The target is a BRCT domain-containing protein from a Myxococcales bacterium.

Target sequence: MSVQGKTICLIGEFDSQPRDELEFGLYDIGADVVKRVSKKVDFVIAGRDPGARADEARALGIPILGEADLDALFRGVSPDELIARAT

Starting nanobody, numbered sequentially along the chain: QVQLVESGGGLVQAGGSLRLSCAASGSTFDSLFMGWYRQAPGKQRELVATIFSNGITNYADSVKGRFTISRDNAKNTVYLQMNSLKPEDTAVYYCRHFGLIGGRYRFYWGQGTQVTVSS

Structure prediction before any mutation:
Amino acid sequence: MSVQGKTICLIGEFDSQPRDELEFGLYDIGADVVKRVSKKVDFVIAGRDPGARADEARALGIPILGEADLDALFRGVSPDELIARAT
Amino acid sequence: QVQLVESGGGLVQAGGSLRLSCAASGSTFDSLFMGWYRQAPGKQRELVATIFSNGITNYADSVKGRFTISRDNAKNTVYLQMNSLKPEDTAVYYCRHFGLIGGRYRFYWGQGTQVTVSS
Repeated sequence: MSVQGKTICLIGEFDSQPRDELEFGLYDIGADVVKRVSKKVDFVIAGRDPGARADEARALGIPILGEADLDALFRGVSPDELIARAT
Repeated sequence: QVQLVESGGGLVQAGGSLRLSCAASGSTFDSLFMGWYRQAPGKQRELVATIFSNGITNYADSVKGRFTISRDNAKNTVYLQMNSLKPEDTAVYYCRHFGLIGGRYRFYWGQGTQVTVSS
């Protein structure tokens, strides 16, 4: 349902908020927010210009969501639904 | 700016009930999610329950079936109905809102309200 129990990595630049505030929001709703892409990551959320981190995610088969999807997550939209839309 | 005020805490015997309230006041606030956290002496603050703007709720395993989170959108208030209270529920309970003010994400904590459950 929510991101509770999901491991998430933010990559790239975020225009709407400092990265720390986004991470706190995700942490508050139960996500495990990590600093680097790895096989343990359930999905990444990419801002602008994510660079090599996006390539790492693709190589590992990790879904890549966008900044608009972050707002949806905070409103309670299921990550599974957002991942399905992205494919 | 937004201010959060908790109420409804107190001393109650095990098996009893309490209802916590958290009213938000101040600037226009588009609440994305609201929640209750608790912190017992010597322990880390832990998530108790969350309610999202779309109505989805989540609960910590330790309170499932006993606690119910709800909100009143017209009063911009979130509630925590706590039933079948146990001594391990003793803690300071904090309300938290996360939302948008002027297009920016903002989070706020309340000051906390003490809940003490005696055996």

Every structure and outcome here is computed rather than measured, with each effect drawn from a comparison of predicted interfaces.

## Serine at position 50

Does the binder bind the target better with threonine 50 to serine? No, it is predicted to bind worse. In the binder's CDR2, Thr50 only grazes the target's Ile29, and serine, a methyl group smaller, makes no lasting contact. The binder's CDR3 also shifts: Phe98 leaves target Gly25, Phe107 trades target Phe24 for Glu21, and Arg96 picks up Phe24. The methyl may help seat the neighboring side chains.

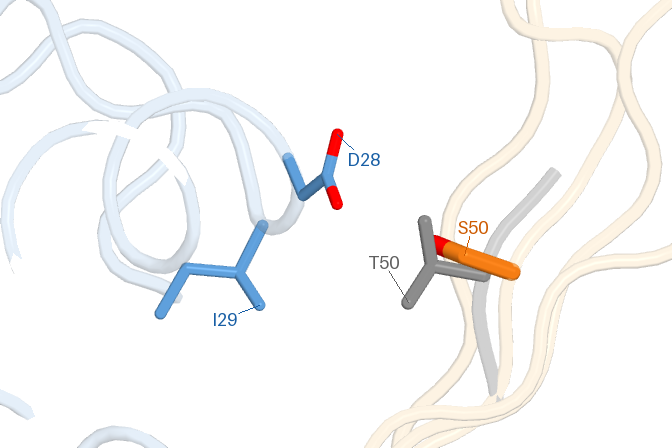
Threonine 50 to serine near target Asp28 and Ile29, with the old side chain in gray, the new one in orange and target residues in blue. Only one of the repeated predictions is pictured each time, with dashes for its possible hydrogen bonds; only those that persist from model to model count as bonds in the text.

## Asparagine at position 105

How would you describe the impact of tyrosine 105 to asparagine on binding? Strongly negative, most likely. The binder's Tyr105, in CDR3, rests against target Gln17, Leu22 and Phe74, and hydrogen bonds to Asp71 and, through a backbone link, to Gln17. With asparagine, no reliable complex emerges. A short, polar side chain probably cannot cover this partly hydrophobic patch.

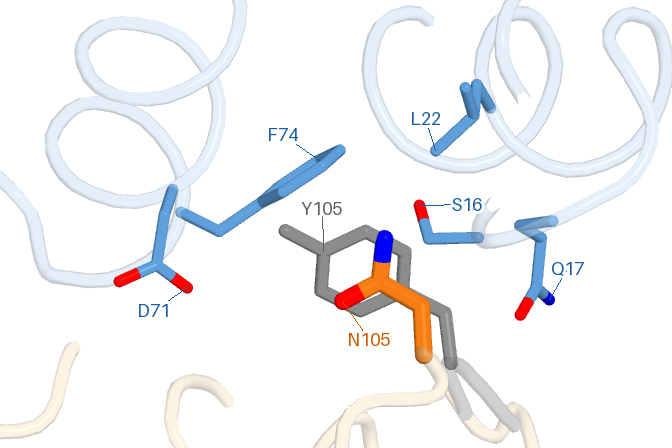
Tyrosine 105 to asparagine, with target Gln17, Leu22, Asp71 and Phe74.

## Asparagine at position 59

True or false: the tyrosine 59 to asparagine mutant binds less tightly than the working design. False; predicted binding is roughly equal. The binder's Tyr59, in CDR2, merely brushes target Gln4, and asparagine has no consistent partner. There seems to be little to lose here, and the working design keeps its tyrosine.

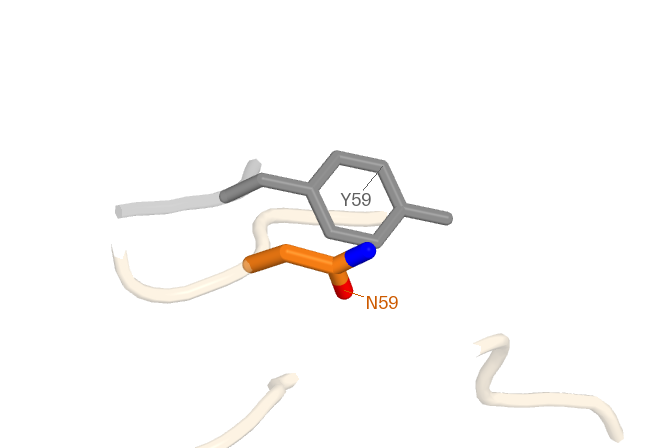
Tyrosine 59 to asparagine, with no target residue close enough to be drawn.

## Leucine at position 33

If the binder carried phenylalanine 33 to leucine, would its binding get stronger? No, it is expected to weaken instead. The binder's Phe33, in CDR1, lies across target Asp28, Ile29 and Phe74, whereas leucine reaches only Ile29. Elsewhere, binder Tyr37 and Asn58 lose hydrogen bonds to the target's Asp28 backbone and Ser2, respectively, and binder Arg96 fits less closely against Asp28. Leucine is hydrophobic too, so the ring's breadth is probably what it lacks.

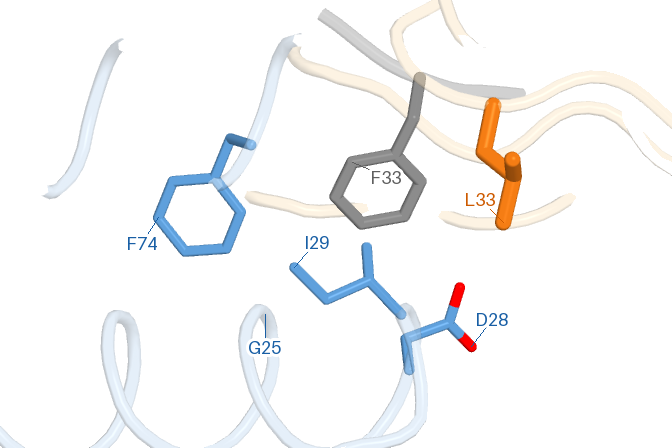
Phenylalanine 33 to leucine, with target Gly25, Asp28, Ile29 and Phe74.

## Glutamate at position 105

Would the tyrosine 105 to glutamate mutant bind less well than the working design? Yes, far less well in the prediction, which finds no dependable binding position. The substitution removes the ring that covers target Leu22 and Phe74 and brings a negative charge near target Asp71. Repulsion may contribute, but neutral asparagine fares badly too, so lost hydrophobic contact is the likelier shared cause.

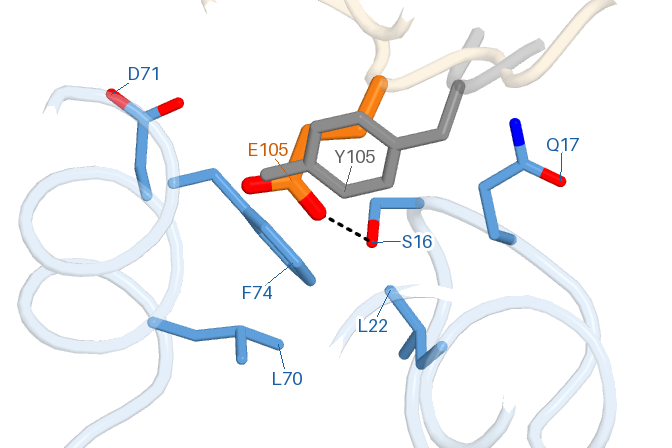
Tyrosine 105 to glutamate, with target Gln17, Leu22, Asp71 and Phe74.

## Aspartate at position 54

Does the binder bind better with asparagine 54 to aspartate? No, the modelled binding is worse. The binder's Asn54, in CDR2, nestles against target Gly76 and hydrogen bonds to the backbone of Arg75 and Gly76. Aspartate keeps only a glancing contact with Arg75, despite their opposite charges, and binder Tyr37 loses its bond to the target's Asp28 backbone. Asparagine's amide can donate hydrogen bonds to backbone carbonyls and a carboxylate cannot, which may explain the difference.

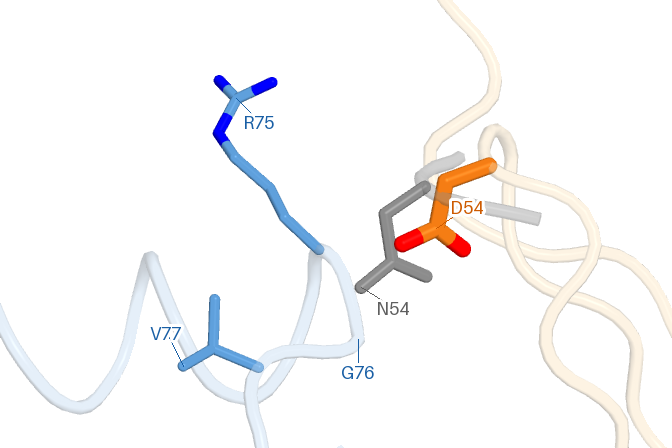
Asparagine 54 to aspartate, with target Arg75, Gly76 and Val77.

## Arginine at position 56

How would you describe the impact of isoleucine 56 to arginine? Negligible, most likely. The binder's Ile56, in CDR2, just skims target Met1 and Gly76. Arginine hydrogen bonds to the backbone of both and leans on target Ser78, while binder Phe52 loses touch with target Ser2. Exposed bonds made by a flexible side chain may barely repay the cost of holding it still. The substitution is not kept.

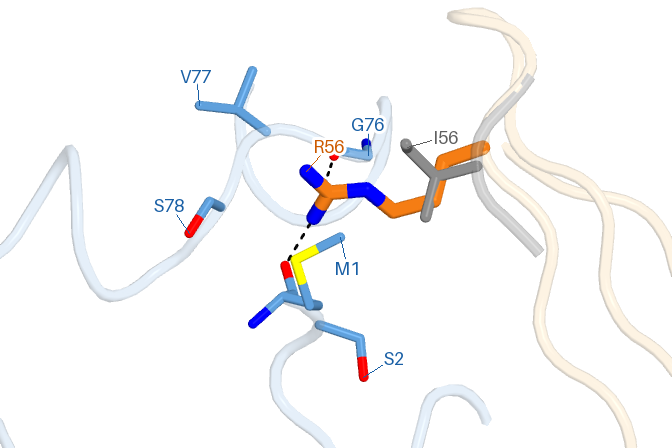
Isoleucine 56 to arginine, with target Met1, Ser2, Gly76 and Ser78.

## Isoleucine at position 32

True or false: the leucine 32 to isoleucine mutant binds less tightly than the working design. False; the two are computed to bind about equally. Either side chain at this CDR1 position sits against target Phe74 and Arg75, although with isoleucine, binder Asn54 loses its backbone bond to Arg75. The site appears to accept either branching pattern, and leucine stays.

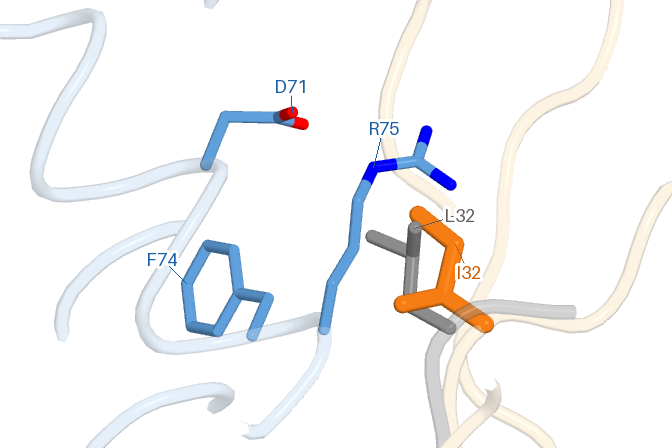
Leucine 32 to isoleucine, with target Asp71, Phe74 and Arg75.

## Asparagine at position 96

If the binder carried arginine 96 to asparagine, would its binding get stronger? No, it is predicted to stay about the same. The binder's Arg96, in CDR3, lies against target Asp28 and forms a salt bridge with it. Asparagine hardly reaches Asp28, and binder Tyr37 loses a hydrogen bond to that residue as well. The contacts don't explain such a mild result, though salt bridges often gain little over contact with water. Arginine remains in the working design.

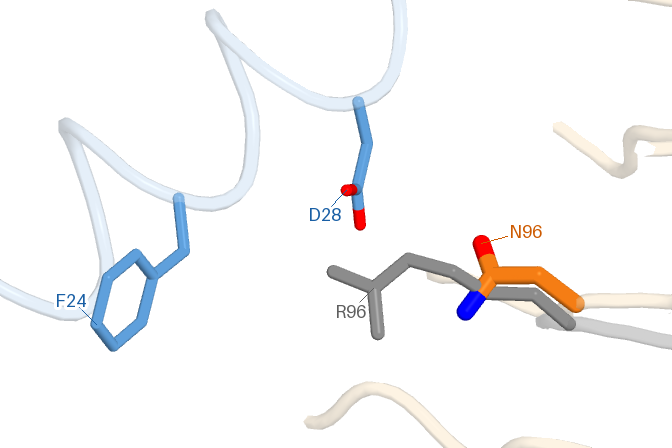
Arginine 96 to asparagine, with target Phe24 and Asp28.

## Methionine at position 107

Would the phenylalanine 107 to methionine mutant bind less well than the working design? No, it is predicted to bind better. The binder's Phe107, in CDR3, rests on target Phe24. Methionine gives up that contact, but settles against target Asp28 and gains a backbone hydrogen bond to Glu21. A slimmer, more flexible side chain may let the loop fit this helix more closely. Met107 joins the working design.

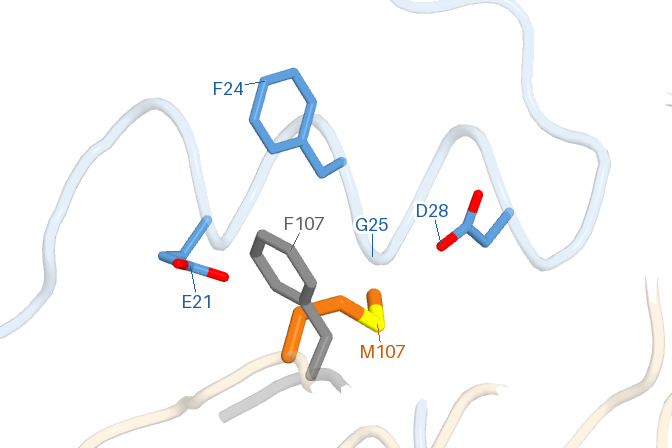
Phenylalanine 107 to methionine, with target Glu21, Phe24, Gly25 and Asp28.

## Leucine at position 98

Does the binder bind better with phenylalanine 98 to leucine? No, worse, according to the prediction. The binder's Phe98, in CDR3, spans target Gly25 and Phe74, and leucine holds on to Phe74 alone. A hydrogen bond to the target's Arg75 backbone also passes from binder Asn54 to Ser53. Glycine leaves a shallow hollow on a helix, which a flat ring probably fills better than leucine does.

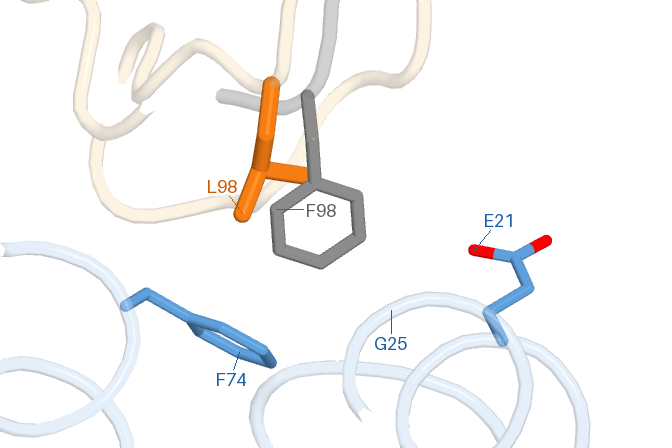
Phenylalanine 98 to leucine, with target Glu21, Gly25 and Phe74.

## Isoleucine at position 33

How would you describe the impact of phenylalanine 33 to isoleucine on binding? Negative, most likely. In the current working design, Phe33 touches target Gly25 as well as Asp28, Ile29 and Phe74. Isoleucine retains only Ile29 and Phe74. Binder Met107 also slides from target Asp28 to Phe24, and binder Asn54 loses its backbone bond to target Arg75. Like leucine, isoleucine seems too small to span the patch.

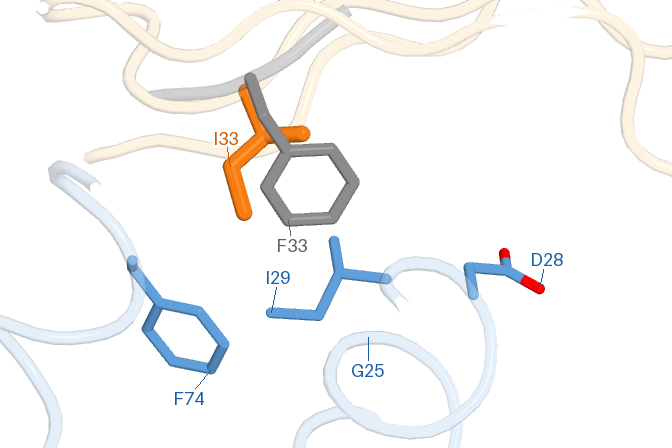
Phenylalanine 33 to isoleucine, with target Gly25, Asp28, Ile29 and Phe74.

## Serine at position 33

True or false: the phenylalanine 33 to serine mutant binds less tightly than the working design. True, it is predicted to bind far less tightly, and no credible complex is found. Leucine and isoleucine preserve part of the ring's contact with the target, including Ile29. Small, polar serine presumably leaves a gap among hydrophobic residues in the middle of the interface.

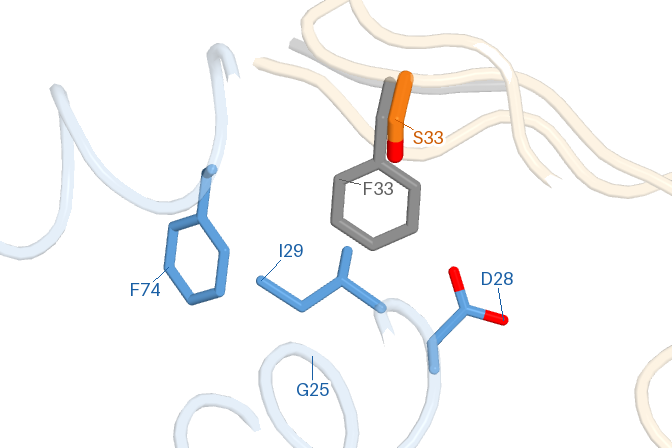
Phenylalanine 33 to serine, with target Gly25, Asp28, Ile29 and Phe74.

## Proline at position 96

If the binder carried arginine 96 to proline, would its binding get stronger? No, it is expected to weaken sharply, with no trustworthy placement on the target. Losing the salt bridge to target Asp28 is an unlikely explanation, since asparagine loses it with little effect. Proline restricts the backbone and has no amide hydrogen, so it may distort the strand leading into the binder's CDR3.

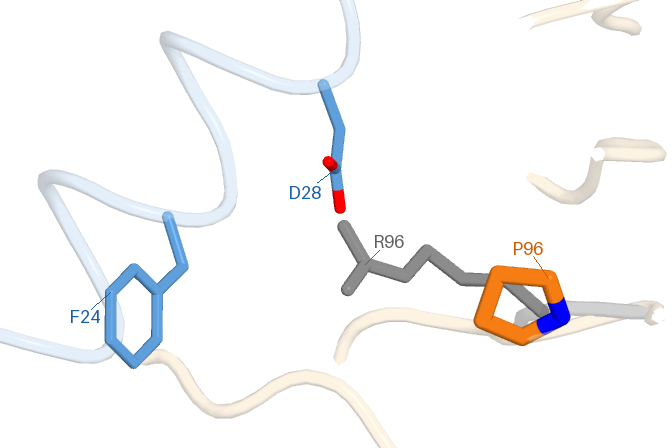
Arginine 96 to proline, laid onto the working design's pose, with target Phe24 and Asp28.

## Isoleucine at position 53

Would the serine 53 to isoleucine mutant bind less well than the working design? No, its modelled binding is better. The binder's Ser53, in CDR2, scarcely meets target Arg75, while isoleucine presses against it. Arginine has a long hydrocarbon stem beneath its charged tip, and covering that stem plausibly outweighs the contact binder Phe52 loses with target Ser2. Ile53 is carried forward alongside Met107.

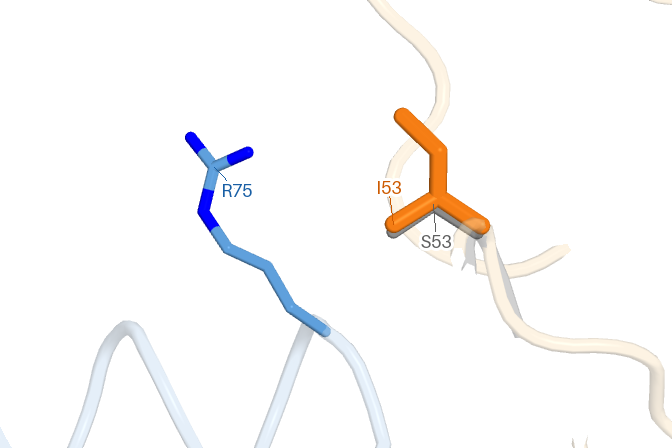
Serine 53 to isoleucine, with target Arg75.

## Leucine at position 105

Does the binder bind better with tyrosine 105 to leucine? No, it is predicted to bind worse. Leucine keeps the backbone bond to target Gln17 and the contacts with Gln17, Leu22 and Phe74, but loses Asp71 entirely. Binder Arg104 gains a salt bridge to target Glu21, while binder Phe33 slips off target Gly25 and Phe74, and binder Tyr37 loses its bond to target Asp28. The penalty is milder than with asparagine or glutamate, suggesting that hydrophobic bulk does much of the work and tyrosine's reach and hydroxyl add to it.

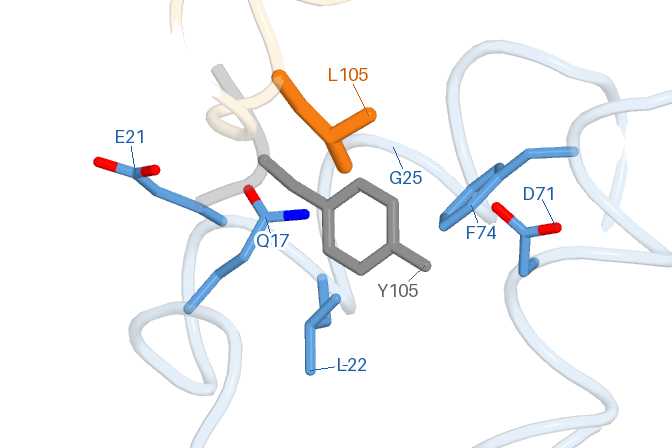
Tyrosine 105 to leucine, with target Gln17, Glu21, Leu22, Asp71 and Phe74.

## What the target wants

The best design combines phenylalanine 107 to methionine with serine 53 to isoleucine. It is predicted to bind far better than the starting nanobody, although its modelled interface is only moderately certain.

Final sequence: QVQLVESGGGLVQAGGSLRLSCAASGSTFDSLFMGWYRQAPGKQRELVATIFINGITNYADSVKGRFTISRDNAKNTVYLQMNSLKPEDTAVYYCRHFGLIGGRYRMYWGQGTQVTVSS

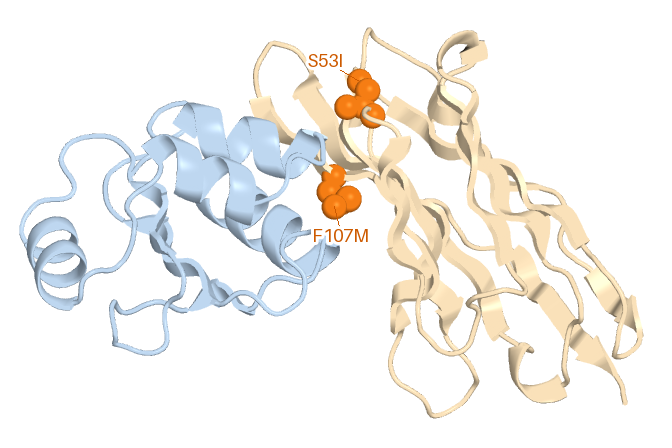
The final complex, with the target in pale blue, the binder in pale orange and the substituted side chains as orange spheres.

The predictions favor aromatic side chains around the target's Phe74. Binder Phe33 and Phe98 cover it along with Gly25, and Phe33 extends to Asp28 and Ile29. Binder Tyr105 adds hydrophobic contact with target Leu22 and a hydrogen bond to Asp71.

Along the target's Arg75 and Gly76, they favor isoleucine at binder position 53, asparagine at 54, and either leucine or isoleucine at 32. Flexible methionine at binder position 107 is preferred to phenylalanine beside target Glu21 and Asp28. Binder positions 56 and 59 tolerate the substitutions tried, and the salt bridge from binder Arg96 appears dispensable.

In the binder, the predictions argue against trading the rings at 33, 98 or 105 for smaller aliphatic side chains, and against serine at 50 or aspartate at 54. The heaviest predicted penalties come from a small polar residue at 33, a short polar or acidic one at 105, and proline at 96.